The target is a UspA domain-containing protein.

Target sequence: MSEHDEVPTEQVSGGLVVGHDGSQASGRAVTWAAGLAARLQVTLHVLRAWSLTNAPKPAGMAPGYVPPRADFEEAVREALFADLARLDLPPTCTVRLHVAHGQSSSRLLELAQGAEMLVVGSRGAGGFHGLGFGSTADQVVRYSPCPVVVVPTEKR

Starting nanobody sequence: QVQLVESGGGLVQPGGSLRLSCAASGFTFSEYYMNWVRQPPGKGLEWVSDINDDGSDTTYADSVEGRFTIIRDNDKKMVYLQMTSLKTEDTAVYYCARGIRVEYYGGSKRILQYEGQGTQVTVSS

Folding the sequences together gives this model.
């Protein structure tokens, strides 16, 4: 077992969990959640789920070679840093980032097991079909272990 | 509306001095750590220095330590970078920025949330 570079299953004890997938809608959800977390004086946990089909490509990726998991996690974390730099986050907000391989709804529901609230945007990067919710929001609303806030795409 | 306006850049000879200024508005300035970063010609952004909310704690990149001093004035909502013993490698566009610290498994990172338009410093004989 690689105890030095393994990302363990994160434990959340209180605080707010918000999903971020690189979309403007998810950015608005993070900004909203950060404002609330600062006022409540709790940690904001920002989760970015990734898969081989949607992750930024690490520098060593080539045909016939797939880099180690840690390289993908670093690339995703760097992309998340860049995205957060464009958001107006309260300086008093304690922010902790989580990078997880898998489906966003599944990883969010797992992380939310110990959270006070789970925040999502109404839609994500995966497209728009004229329906009310994206697939992540729909799954989270149905199965969340804690209260859910869905931040609309058109509000600030 | 958040605004950061840098000024004070110019052309100086090696060994010279400049003082950069950054005027802040549109946010509660005294609550933020403030930063100077720079972009040398054809290169990415390099962090230079930061200062905490009340000015009691400052840090510097190794390349400028001992030569640059960051100062803030919360009453005037100003950040300064006093630069001395300037070298040609200090040539860059200098930006001030506000930032936050974020944590993750195995570390932490300083995220810079807003940079102003910058001020050019050119060190040339």
């Amino acid at each position: 077992m690689s105890e030095h570079d393994e990302v363990p299953t994160e434990q959340v004890s209180g605080g707010l969990v918000v999903g971020h997938d690189g979309s403007q809608a998810s950015g608005r959800a993070v900004t909203w959640a950060a404002g609330l977390a600062a006022r409540l004086q709790v940690t904001l946990h920002v989760l970015r789920a990734w898969s081989l089909t949607n992750a930024p490509k690490p520098a060593g990726m080539a045909p016939g070679y797939v880099p180690p998991r840690a390289d993908f996690e670093e690339a995703v974390r760097e992309a998340l840093f860049a995205d957060l730099a464009r958001l107006d986050l309260p300086p008093t907000c304690t922010v902790r980032l989580h990078v997880a391989h898998g489906q966003s709804s599944s990883r969010l529901l797992e992380l939310a097991q110990g959270a006070e609230m789970l925040v999502v945007g109404s839609r994500g990067a995966g497209g728009f079909h004229g329906l009310g919710f994206g697939s992540t929001a729909d799954q989270v609303v149905r199965y969340s272990p804690c209260p859910v806030v869905v931040v609309p795409t058109e509000k600030r | 509306q958040v605004q950061l306006v840098e000024s004070g850049g110019g052309l100086v000879q090696p060994g010279g001095s400049l003082r950069l200024s950054c005027a802040a508005s549109g946010f509660t300035f005294s609550e933020y750590y403030m930063n100077w970063v720079r972009q040398p010609p054809g290169k990415g952004l390099e962090w230079v220095s930061d200062i905490n909310d009340d000015g009691s704690d400052t840090t510097y990149a190794d390349s400028v330590e001992g030569r640059f001093t960051i100062i803030r004035d919360n009453d005037k909502k100003m950040v300064y970078l006093q630069m001395t013993s300037l070298k040609t490698e200090d040539t860059a566009v200098y930006y001030c920025a506000r930032g936050i610290r974020v944590e993750y498994y195995g570390g932490s990172k300083r995220i810079l949330q807003y940079e102003g338009q910058g001020t050019q410093v050119t060190v040339s004989s």

Every structure, and every gain, loss or neutral effect described here, is a computational estimate rather than a measurement.

Round 1. Consider binder Glu103 to Asp. Predicted affinity rises relative to the start, and this variant becomes the parent sequence. Both residues form backbone hydrogen bonds with the target strand at Val95 and Leu97. Binder Arg98 loses its salt bridge to target Asp88, and binder Tyr104 leaves target Phe81, so the contacts do not explain the gain.

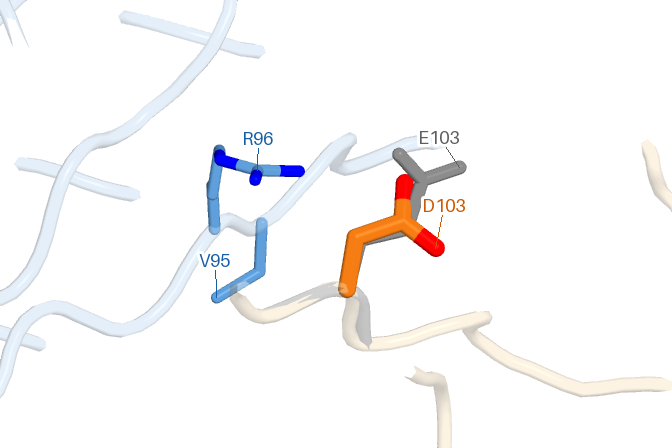
Glu103 to Asp, with the old side chain gray, the new one orange, and target Val95 and Arg96 blue. In every panel, a dashed line is a polar contact in that particular model; the text goes by what most predictions agree on, which may be fewer bonds.

Round 2. Here binder Ile100 to Ala, Tyr104 to Trp, Arg110 to Phe and Ile111 to Tyr make predicted binding far weaker. No reliable complex emerges. In the parent, Ile100 rests against target Leu89 and Pro91, and Ile111 against target Phe81, Leu84 and Ala85. Resizing these hydrophobic side chains may spoil the fit, though no substitution is isolated.

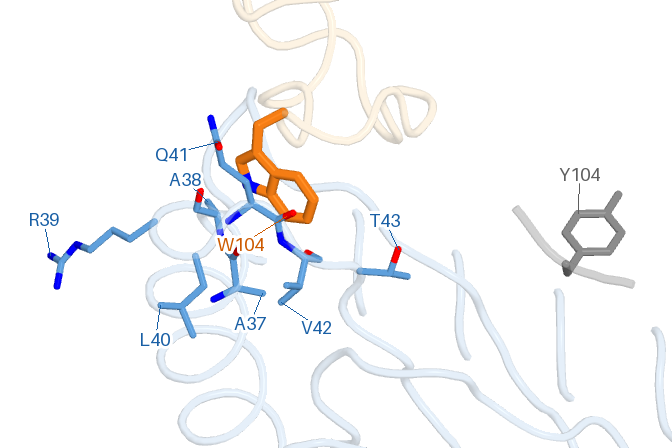
Tyr104 to Trp, overlaid on the parent's pose, with target Ala37 through Thr43.

Round 3. The verdict on binder Glu31 to His, Tyr32 to Val and Lys109 to Val is sharply reduced predicted binding. The variant cannot be placed with confidence. Valine is probably too short to replace Tyr32 against target Pro91 and Thr92, and it cannot reproduce Lys109's salt bridge to target Glu78.

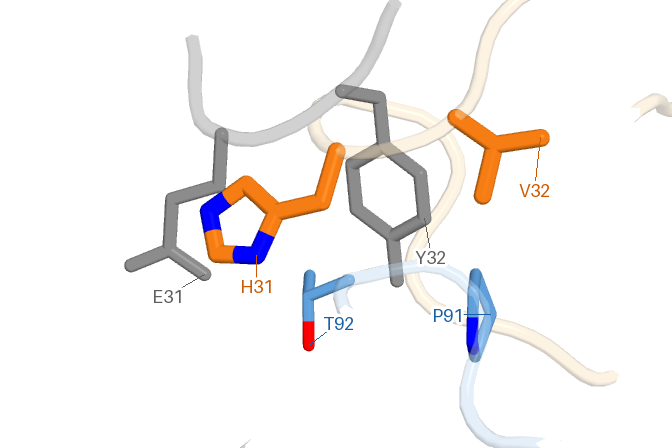
Tyr32 to Val and Glu31 to His beside target Pro91 and Thr92.

Round 4. The takeaway for binder Asp103 to Glu, Lys109 to Arg and Arg110 to Asn is that modelled binding deteriorates. Arg109 keeps lysine's contacts, Asn110 loses a glancing touch on target Phe81, and Glu103 adds a salt bridge to target Arg96. Further contacts appear elsewhere, leaving the decline unexplained, although it agrees with round 1's preference for aspartate.

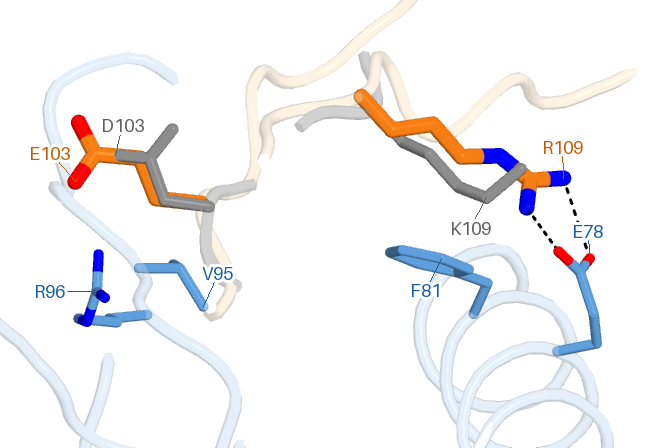
Asp103 to Glu and Lys109 to Arg with target Glu78, Phe81, Val95 and Arg96.

Round 5. Consider binder Glu31 to His, Arg101 to Leu, Asp103 to Thr and Ile111 to Trp. Computed affinity falls far below that of the parent sequence, with no dependable pose. Tryptophan may be too bulky for Ile111's place against the target helix, but the other substitutions could also contribute.

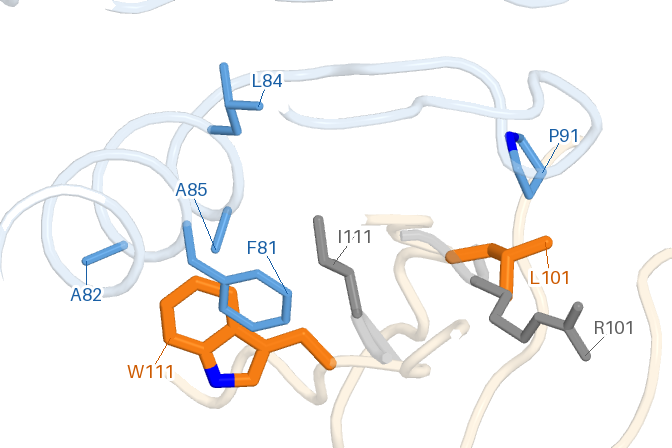
Ile111 to Trp and Arg101 to Leu with target Phe81, Leu84, Ala85 and Pro91.

Round 6. Binder Glu31 to Asp leaves the nanobody about as sticky toward the target in the prediction. Glutamate grazes target Thr92, while aspartate settles against it with no evident benefit. The parent sequence remains the round 1 variant.

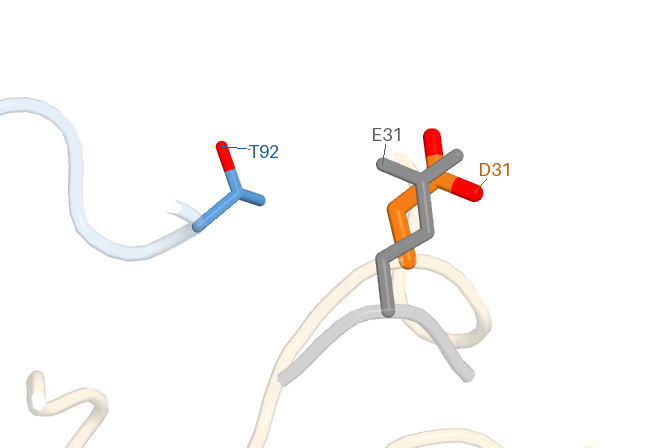
Glu31 to Asp beside target Thr92.

Round 7. For binder Asp57 to Ser, Asp103 to Tyr, Tyr105 to Pro and Lys109 to Arg, the verdict is reduced predicted binding. Tyr103 keeps the strand pairing and adds packing against target Thr94 and Arg96. Arg109 preserves lysine's contacts, and position 57 makes no lasting contact either way. Pro105 gives up tyrosine's contacts with target Val7 and Pro8 and might distort the binder loop, though its share is unknown.

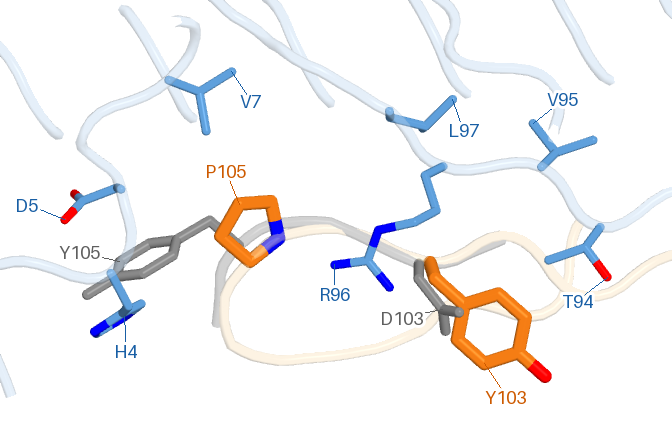
Asp103 to Tyr and Tyr105 to Pro with target Val7 and Thr94 through Leu97.

Round 8. With binder Tyr105 to His, predicted binding holds steady, and the parent sequence is kept. Histidine leaves target Val7 and Pro8 and only brushes target Arg77 and Arg96, suggesting that the tyrosine's packing is dispensable.

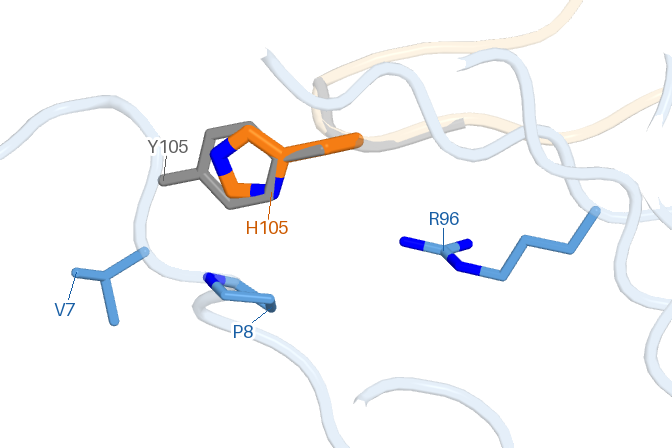
Tyr105 to His with target Val7, Pro8 and Arg96.

Round 9. Consider binder Glu31 to Asp, Asp53 to Gln and Lys109 to Gln. Expected affinity rises, and all three enter the parent sequence. Asp31 lies against target Pro91 and Thr92, and position 53, previously unengaged, now hydrogen bonds to the backbone of that proline. Gln109 loses the salt bridge to target Glu78 but stays on target Phe81. Since Asp31 alone is neutral, Gln53's longer reach is a plausible but unproven contributor.

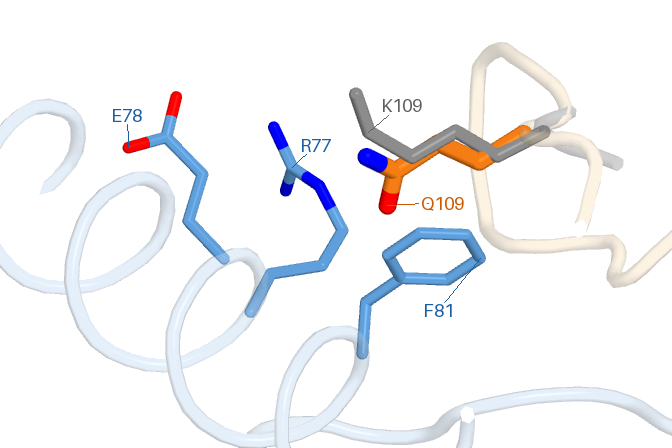
Lys109 to Gln with target Arg77, Glu78 and Phe81.

Round 10. Here binder Asp103 to Glu makes modelled binding far weaker. The backbone bonds persist and a salt bridge to target Arg96 appears, so the contacts do not account for the drop. Two single substitutions now favor aspartate over glutamate at this position.

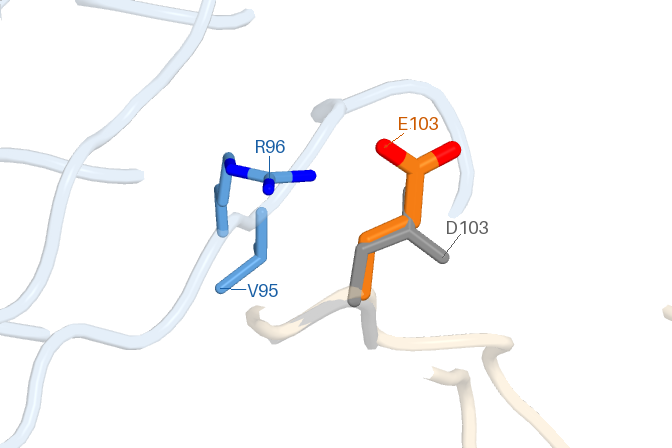
Asp103 to Glu beside target Val95 and Arg96.

Round 11. The verdict on binder Arg110 to Asp is reduced predicted binding. Either residue only skims target Phe81, and nearby binder residues gain packing. The charge reversal may be unfavorable near a target surface carrying Glu78 and Asp88, though no direct contact shows this.

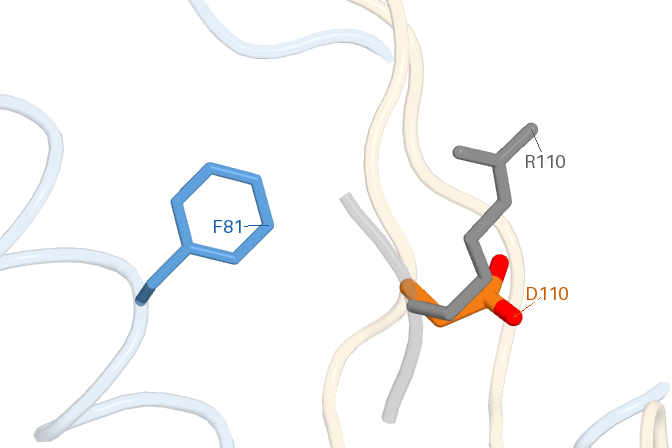
Arg110 to Asp near target Phe81.

Round 12. The takeaway for binder Asp103 to Asn, Tyr104 to Ile and Ile111 to Pro is that computed binding deteriorates greatly. No trustworthy pose is found. In the parent, Tyr104 leans on target Arg77, and Ile111 on target Phe81 and Ala85. Removing the ring and constraining the backbone with proline could both disturb this hold on the helix.

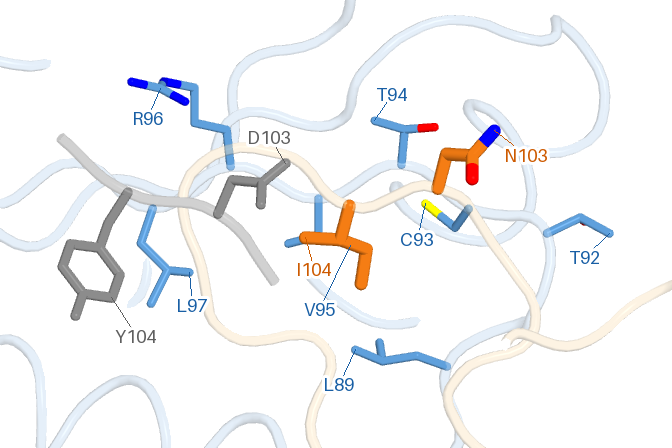
Tyr104 to Ile and Asp103 to Asn, overlaid on the parent's pose, with target Leu89 and Thr92 through Leu97.

Round 13. Consider binder Tyr104 to Arg. Predicted affinity drops relative to the parent sequence, still the round 9 variant. The binder docks differently: position 104 leaves target Arg77 for a salt bridge with target Asp88 and hydrogen bonds to the target backbone at Ala85, Leu87 and Leu89. These polar contacts apparently do not compensate for losing the original arrangement.

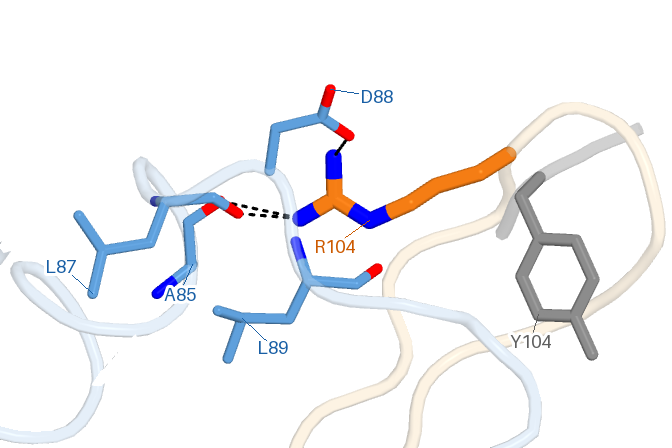
Tyr104 to Arg, with the parent overlaid on the new pose, near target Ala85, Leu87, Asp88 and Leu89.

Round 14. Together, binder Ile100 to Lys, Asp103 to Trp, Gln109 to Arg and Gln113 to Glu make predicted binding stronger, and all four are carried forward. Lys100 retains packing on target Pro91 while reaching target Asp88 with a salt bridge and the target Leu89 backbone with a hydrogen bond. Its hydrocarbon stem and charged tip seem suited to this partly hydrophobic, partly acidic loop.

Trp103 keeps the strand pairing and lies against target Arg96. Arg109 restores the salt bridge to target Glu78 while covering target Phe81. Position 113 has no stable contact before or after. No single substitution can take the credit.

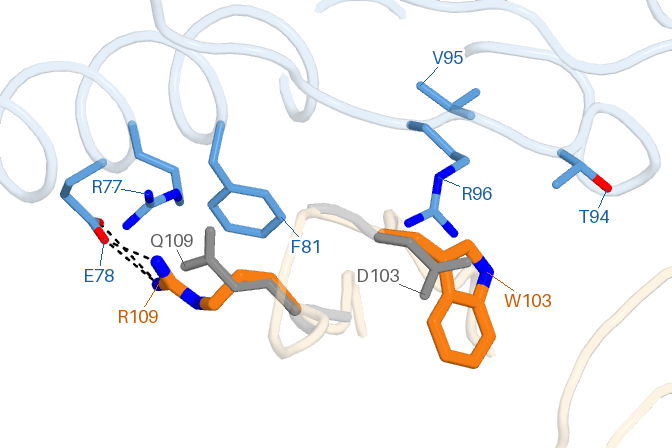
Asp103 to Trp and Gln109 to Arg with target Glu78, Phe81 and Thr94 through Arg96.

Round 15. The verdict on binder Asp31 to Lys, Trp103 to Gly and Arg110 to His is greatly reduced predicted binding. The pose shifts, positions 31 and 103 disengage, and His110 takes over backbone pairing with target Val95. Glycine's flexibility may undermine the original pairing, though the substitutions cannot be separated.

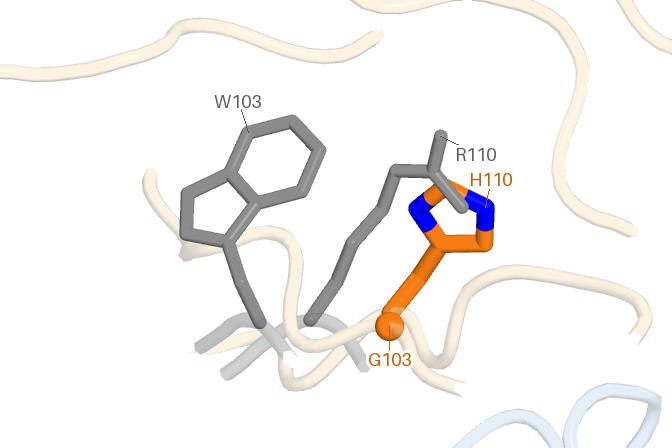
Trp103 to Gly and Arg110 to His, with the parent overlaid on the new pose and no target residue close enough to draw.

The best design is the round 14 variant, which has a confidently modelled interface and is predicted to bind far better than the start.

Final sequence: QVQLVESGGGLVQPGGSLRLSCAASGFTFSDYYMNWVRQPPGKGLEWVSDINQDGSDTTYADSVEGRFTIIRDNDKKMVYLQMTSLKTEDTAVYYCARGKRVWYYGGSRRILEYEGQGTQVTVSS

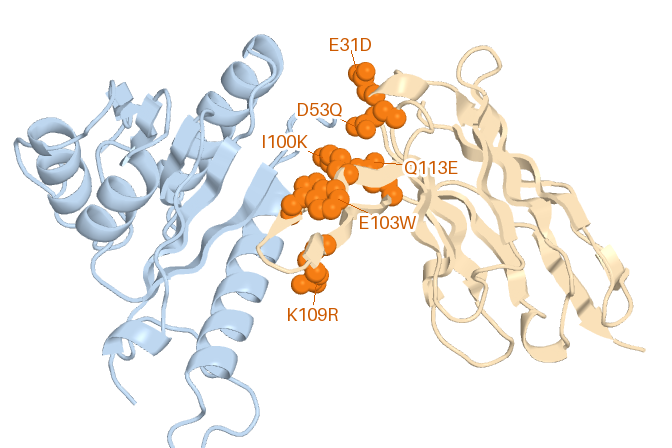
The final complex, with the target pale blue, the binder pale orange, and side chains that differ from the start as orange spheres.

The predictions favor a binder that engages the target's strand, helix and intervening loop together. At the strand, binder position 103 pairs its backbone with target Val95 and Leu97, beside a compact hydrophobic binder Val102. Aspartate outranks glutamate at 103, and the best combination places tryptophan there against target Arg96.

At the helix, the favored binder has Tyr104 on target Arg77, aliphatic Ile111 on target Phe81 and Ala85, and a long polar or basic side chain at 109 across target Phe81. At the loop, binder Lys100 complements target Asp88, while binder Asp31, aromatic Tyr32 and hydrogen-bonding Gln53 gather around target Pro91.

The predictions disfavor binder Glu103, Arg104 and Asp110 individually, as well as the tested combinations that shrink positions 32 or 100, replace Ile111, or put glycine or proline into the long binding loop. They also caution that an added salt bridge need not improve predicted affinity.